Interviewer: The target is the curli assembly protein CsgC from Rhodobacterales.

Target sequence: MKISRLLFALLAAWPFSVASDEVPRAWLDMSQNDGLVQIEVFSNLEKGVGGEYQLDVVKSGPSGKSVNRQSGTVPVSQGEAMGPLSVSRVSLEPEASLSVTLKVTDKNGSVFEDEKSLTGQ

Starting binder: GEIINVTLKSGKTATFTKDGNTITAKADLGNIEIKSAYFDPKKNEYVLELTRITKNGYEVKAIFTADPNPKGSLKDWLKEALEQVIPN

Predicted complex (target, then binder):
């Protein structure tokens, strides 16, 4: 009994290819391993466009509250994702919370944001 | 004033001298420069301001603040803040 397989598998390769809205202009990459959180900042501004960024890292927990506010230049884009523009490593004990906010402002005044939060484990 | 010596995981060191609300820093941290440190009594918080230069030569400014912690220490907070921005 040899039933021929369905030949429609070729259409399953319909591209999941992306319009520009699938790669944001600014984003955070965060990972947590054994109580250490690494925070990386990325941008993908329009080619020929630069700007500036602000990163707010807020930690709250049993040992109190601390804030790290970083700022810097977003280099003029070459038409591709850029980064990390900064790398920060934060110890996050159990029951502490971490809130991270990224704001990128391009030279034309357009604003692109990302926000992530974690709780220590 | 009170002298606070911080040794980072890299082996680099920073020395802070606390005199009341004034904190003076002396450090050789390579691409990192401490711009100011102090205790703000109105906000009841410590402040540390620094700059660093990325590998591509761009300046990043960072401002750390923390509430006083009865169980923590100023030394521990200064070490933690500097470790956040020092490459391994």
């Amino acid at each position: 009994m040899k039933i021929s397989r369905l030949l429609f598998a070729l259409l399953a390769a319909w591209p999941f290819s992306v319009a520009s809205d699938e790669v944001p202009r600014a984003w955070l990459d965060m990972s947590q391993n054994d109580g250490l959180v690494q925070i990386e900042v990325f941008s993908n501004l329009e080619k020929g466009v630069g700007g500036e960024y602000q990163l707010d890292v807020v930690k709250s927990g049993p040992s109190g509250k601390s804030v790290n506010r970083q700022s810097g230049t977003v280099p003029v884009s070459q038409g591709e994702a850029m980064g990390p523009l900064s790398v920060s490593r934060v110890s996050l004990e159990p029951e502490a919370s971490l809130s991270v906010t990224l704001k990128v402002t391009d030279k034309n005044g357009s604003v692109f944001e990302d926000e992530k939060s974690l709780t220590g484990q | 004033g009170e002298i606070i010596n911080v040794t980072l995981k890299s082996g680099k060191t920073a020395t802070f001298t606390k005199d009341g609300n004034t904190i003076t820093a002396k450090a050789d941290l390579g691409n990192i420069e401490i711009k100011s440190a102090y205790f703000d009594p109105k906000k009841n918080e410590y402040v540390l301001e620094l700059t660093r230069i990325t590998k591509n030569g761009y300046e990043v400014k960072a401002i750390f603040t923390a509430d006083p912690n009865p169980k923590g220490s100023l030394k521990d907070w200064l070490k933690e803040a500097l470790e956040q921005v020092i490459p391994n």

Designer: Every structure and binding outcome here is a prediction from a modeled interface, not a measurement.

Interviewer: What does Q84L, in the binder's helix, do?

Designer: Predicted binding is weaker. Leucine keeps the backbone hydrogen bond with target R89 and rests against target S88 and V90, but gives up glutamine's hydrogen bond to target N68 and its packing against R89. Those losses probably outweigh the new contact.

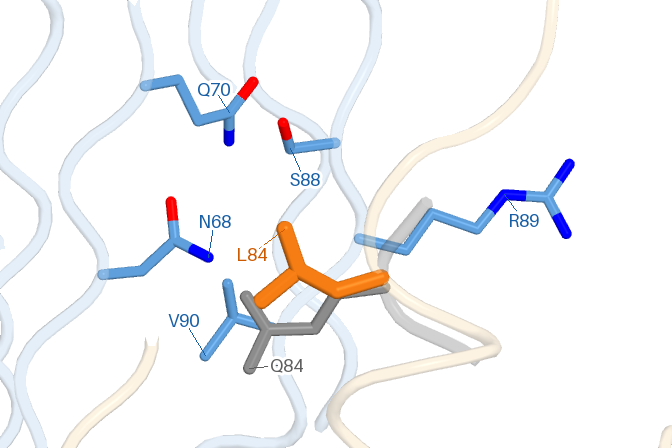
Binder Q84L near target N68, Q70, S88, R89 and V90, with the old side chain gray, the new one orange and target residues blue. Dashes in these pictures mark polar contacts in a single prediction; the description keeps to bonds found in a majority of the models.

Interviewer: And reversing a charge in that helix with E80R?

Designer: Predicted binding is about the same. The salt bridge to target K59 disappears and arginine finds no lasting partner, so that bridge seems to contribute little. The template keeps E80.

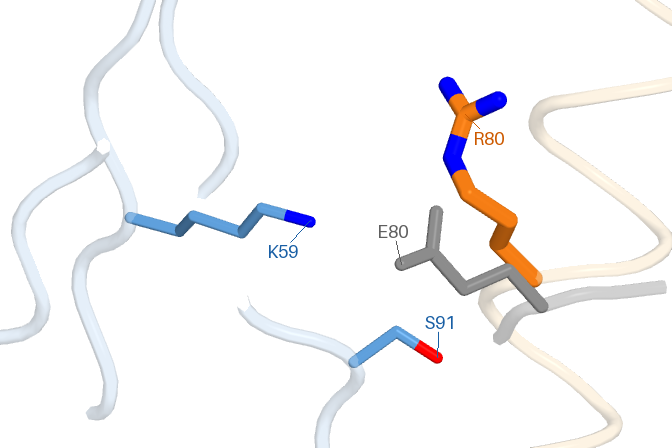
Binder E80R with target K59 and S91.

Interviewer: What about V60P, in the binder's sixth strand?

Designer: It is a far poorer predicted binder. Valine lightly brushes target Y53, Q70, S71 and L85, while the proline variant cannot be placed reliably on the target. Proline lacks an amide hydrogen and restricts the backbone, so it plausibly distorts this strand, which pairs with a target strand.

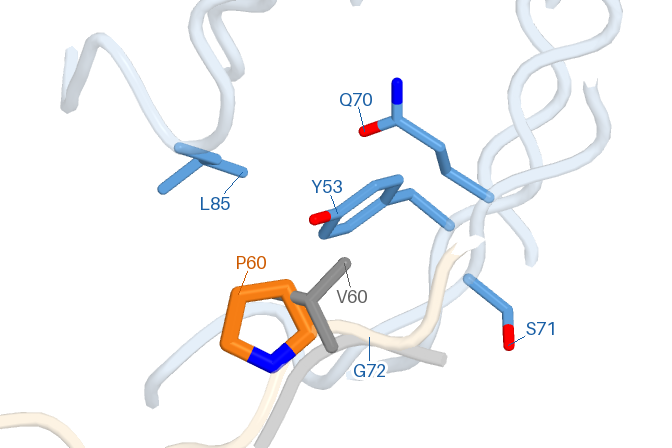
Binder V60P with target Y53, Q70, S71, G72 and L85.

Interviewer: How does K61R fare, one position along?

Designer: It makes no real difference to predicted binding. Either residue forms a backbone hydrogen bond with target S71, an interaction that doesn't use the side chain. K61 stays.

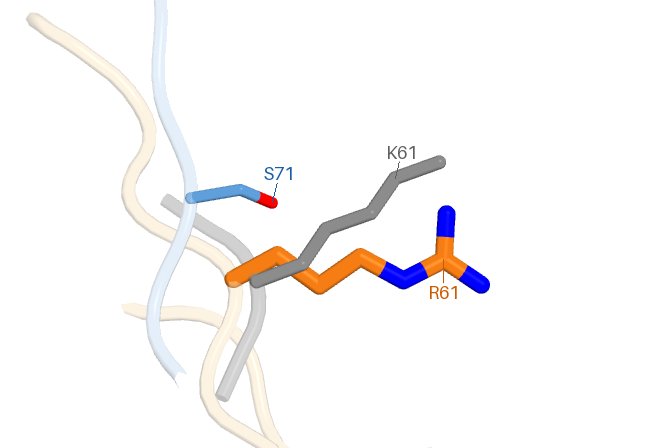
Binder K61R with target S71.

Interviewer: And E59D, in the same strand?

Designer: This variant is a poorer predicted binder. Both acids only graze target S71, G72 and T73. Elsewhere, binder Q84 gains packing against target N68 and binder N69 loses packing against target S63, but these shifts don't clearly explain the drop.

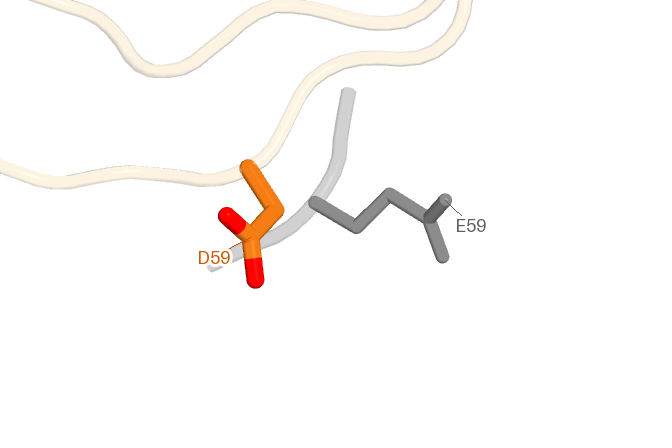
Binder E59D, with no target residue close enough to be drawn.

Interviewer: What happens with V60S?

Designer: Predicted binding holds level. Serine, like valine, makes only faint contact around target Y53, Q70 and S71. This suggests proline's problem is its backbone rather than the loss of valine's side chain. The starting sequence remains the template.

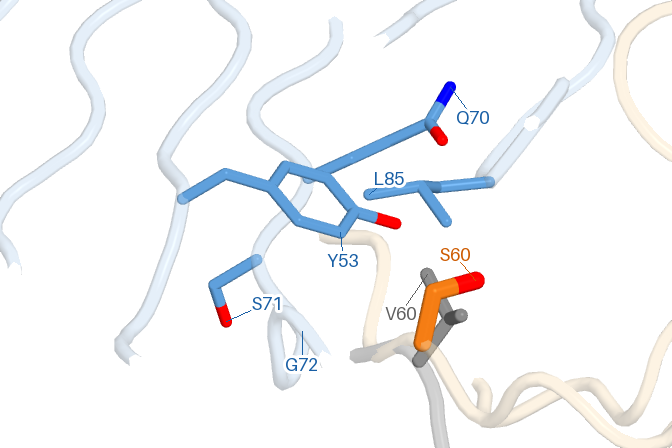
Binder V60S with target Y53, Q70, S71, G72 and L85.

Interviewer: How about I86D, in the loop after the binder's helix?

Designer: Predicted binding is stronger. Isoleucine hardly reaches target R89, whereas the aspartate residue hydrogen-bonds to it through the binder's backbone. A negative charge may also suit the arginine's surroundings, although no salt bridge appears. I86D joins the template.

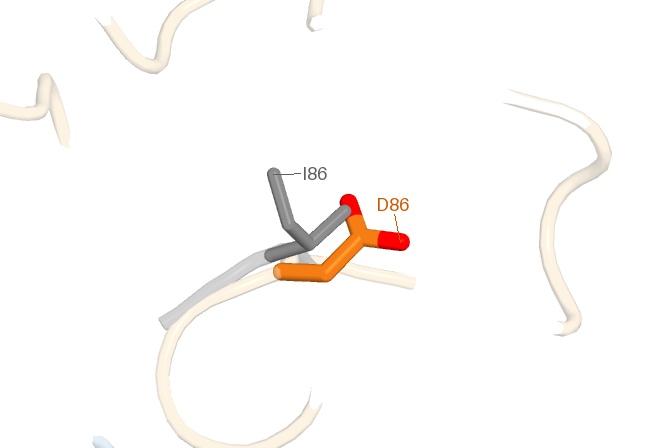
Binder I86D, with no target residue near enough to be shown.

Interviewer: On that template, what does the loop mutation N56Q do?

Designer: Predicted binding is essentially unchanged. Both amides just skim target P84, so the extra length appears to offer nothing. N56 is retained.

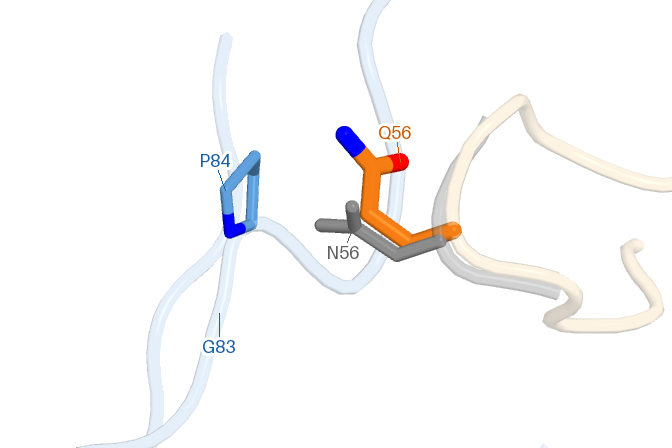
Binder N56Q with target G83 and P84.

Interviewer: And Y58F, in the sixth strand?

Designer: It is a comparable predicted binder. Either ring lies against target P75 and L85, suggesting that the hydroxyl is dispensable on this nonpolar patch. Binder R52 gains a hydrogen bond to target S88 without evident benefit, and tyrosine stays.

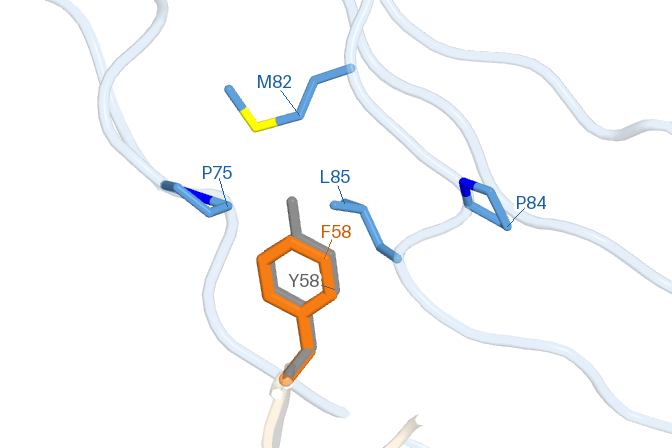
Binder Y58F with target P75, M82, P84 and L85.

Interviewer: What about D67P, in the loop just past that strand?

Designer: That gives a better predicted binder. Aspartate has a backbone hydrogen bond with target K65, and proline keeps only a glancing contact, so the contacts don't explain the gain. Proline may steady the loop where the strand ends. The template now carries D67P and I86D.

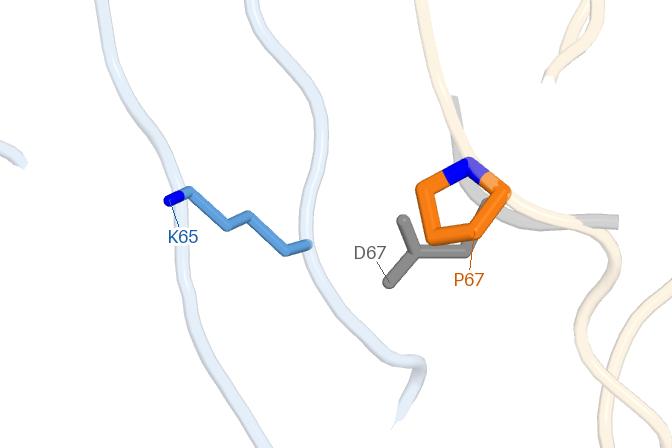
Binder D67P with target K65.

Interviewer: How does A62W do, in the middle of the sixth strand?

Designer: Predicted binding is far weaker. Alanine scarcely meets target N68, R69 and Q70. Tryptophan presses against N68 and Q70, and binder Y58 gains contact with target T73. However, binder R52 loses its hydrogen bonds to target Q70 and V87, and binder Q84 loses its backbone bond with target R89. The bulky ring probably pushes neighboring parts of the interface out of place.

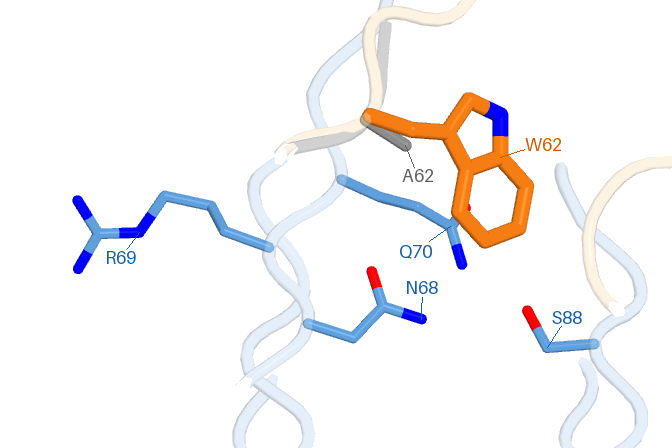
Binder A62W with target N68, R69, Q70 and S88.

Interviewer: And P87A, in the binder's tail?

Designer: Predicted binding stays much as it is. Proline only brushes target R89, while alanine settles against target V87, S88 and R89, and binder T54 gains contact with target S86. The backbone hydrogen bond to R89 moves from binder D86 to A87, so gains and losses may cancel. P87 is kept.

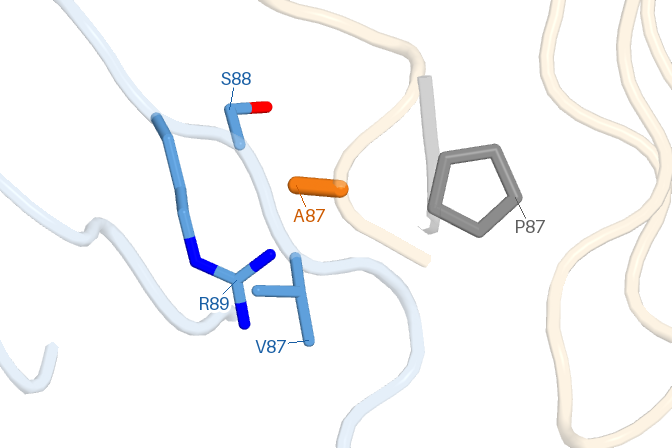
Binder P87A with target V87, S88 and R89.

Interviewer: What comes of V85Y, at the end of the helix?

Designer: The variant is a poorer predicted binder. Valine has no persistent target contact, whereas tyrosine hydrogen-bonds to target N68 and Q70 and leans on the latter. Meanwhile, binder R52 loses its bond to target Q70, and binder D86 its bond to target R89. Fitting in the large ring may cost more than its contacts return.

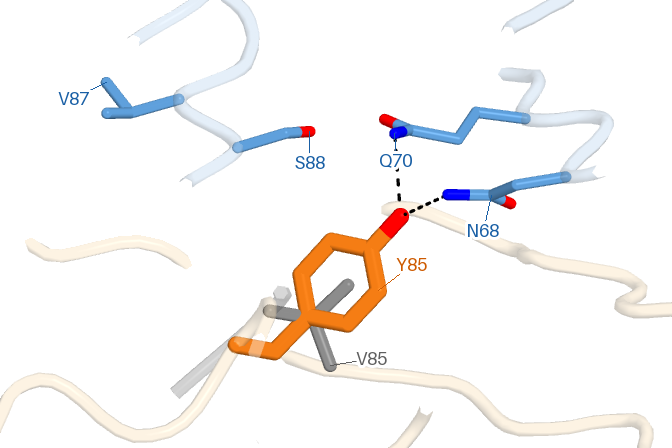
Binder V85Y with target N68, Q70, V87 and S88.

Interviewer: What does A62D do in the sixth strand?

Designer: Predicted binding is stronger. Where alanine makes little contact, aspartate fits against target N68 and Q70 and hydrogen-bonds to both. Binder Q84 and R52 give up their respective bonds to those residues but, unlike with tryptophan, keep their bonds to the target's backbone. A short hydrogen-bond acceptor seems to suit these amides without crowding them. A62D enters the template.

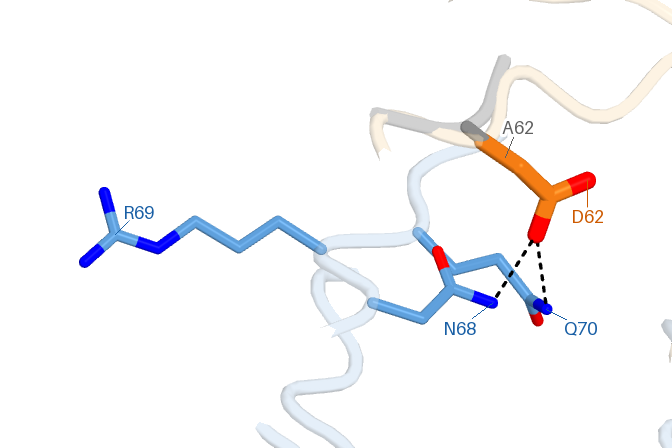
Binder A62D with target N68, R69 and Q70.

Interviewer: And N88G, at the binder's C-terminus?

Designer: There is no appreciable change in predicted binding. Neither residue holds on to the target, which probably explains the indifference. N88 remains.

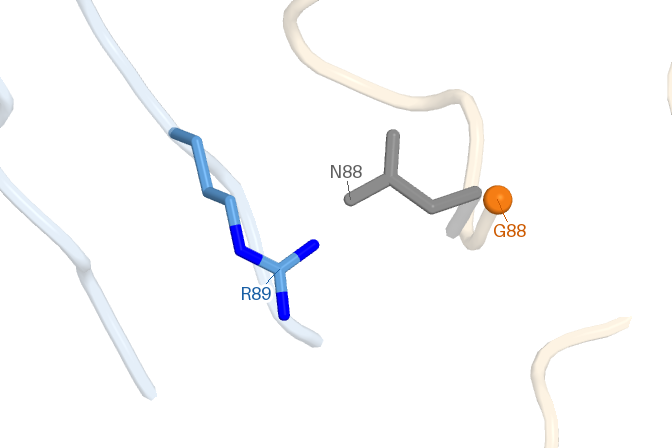
Binder N88G with target R89.

Interviewer: How does Y58F fare on the current template?

Designer: Again, predicted binding is about equal. Phenylalanine keeps tyrosine's packing against target P75 and L85 but not target P84, a loss that appears unimportant. The template keeps Y58.

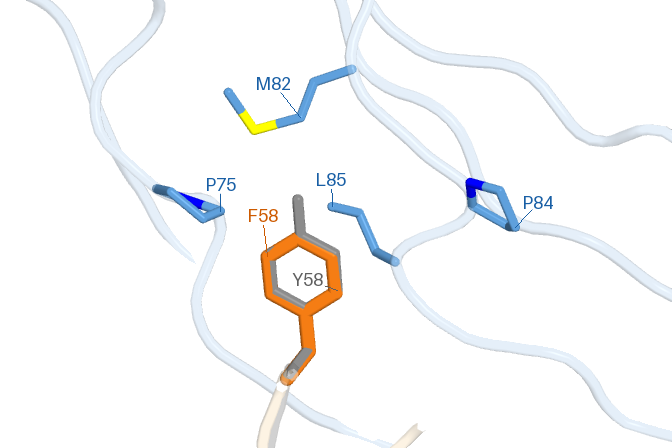
Binder Y58F with target P75, M82, P84 and L85.

Interviewer: Which variant ranks highest overall?

Designer: The one combining A62D, D67P and I86D. It is a far better predicted binder than the start, and its interface is modeled with confidence.

Its sequence: GEIINVTLKSGKTATFTKDGNTITAKADLGNIEIKSAYFDPKKNEYVLELTRITKNGYEVKDIFTAPPNPKGSLKDWLKEALEQVDPN

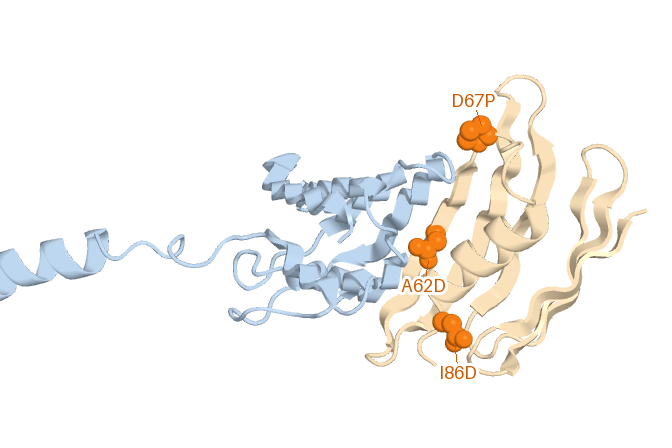
The whole final complex, with the target pale blue, the binder pale orange and side chains that differ from the start as orange spheres.

Interviewer: So what does this target want from a binder?

Designer: The predictions favor an intact strand pairing, with the backbones of binder K61, I63 and T65 bonded to target S71, R69 and V67. Along that binder strand, they favor a short polar side chain, aspartate, at 62, facing target N68 and Q70. Either tyrosine or phenylalanine serves at 58, against target P75 and L85. Binder F64 and A66 add packing and binder R52 bonds to the backbone of target V87, though no variant tests them.

Elsewhere on the binder, the predictions prefer proline in the loop at 67, aspartate at 86 near target R89, glutamine over leucine at 84 against target R89 and V90, and glutamate over aspartate at 59. They disfavor proline within the strand at 60 and large rings at 62 or 85, where new contacts come at the expense of existing hydrogen bonds.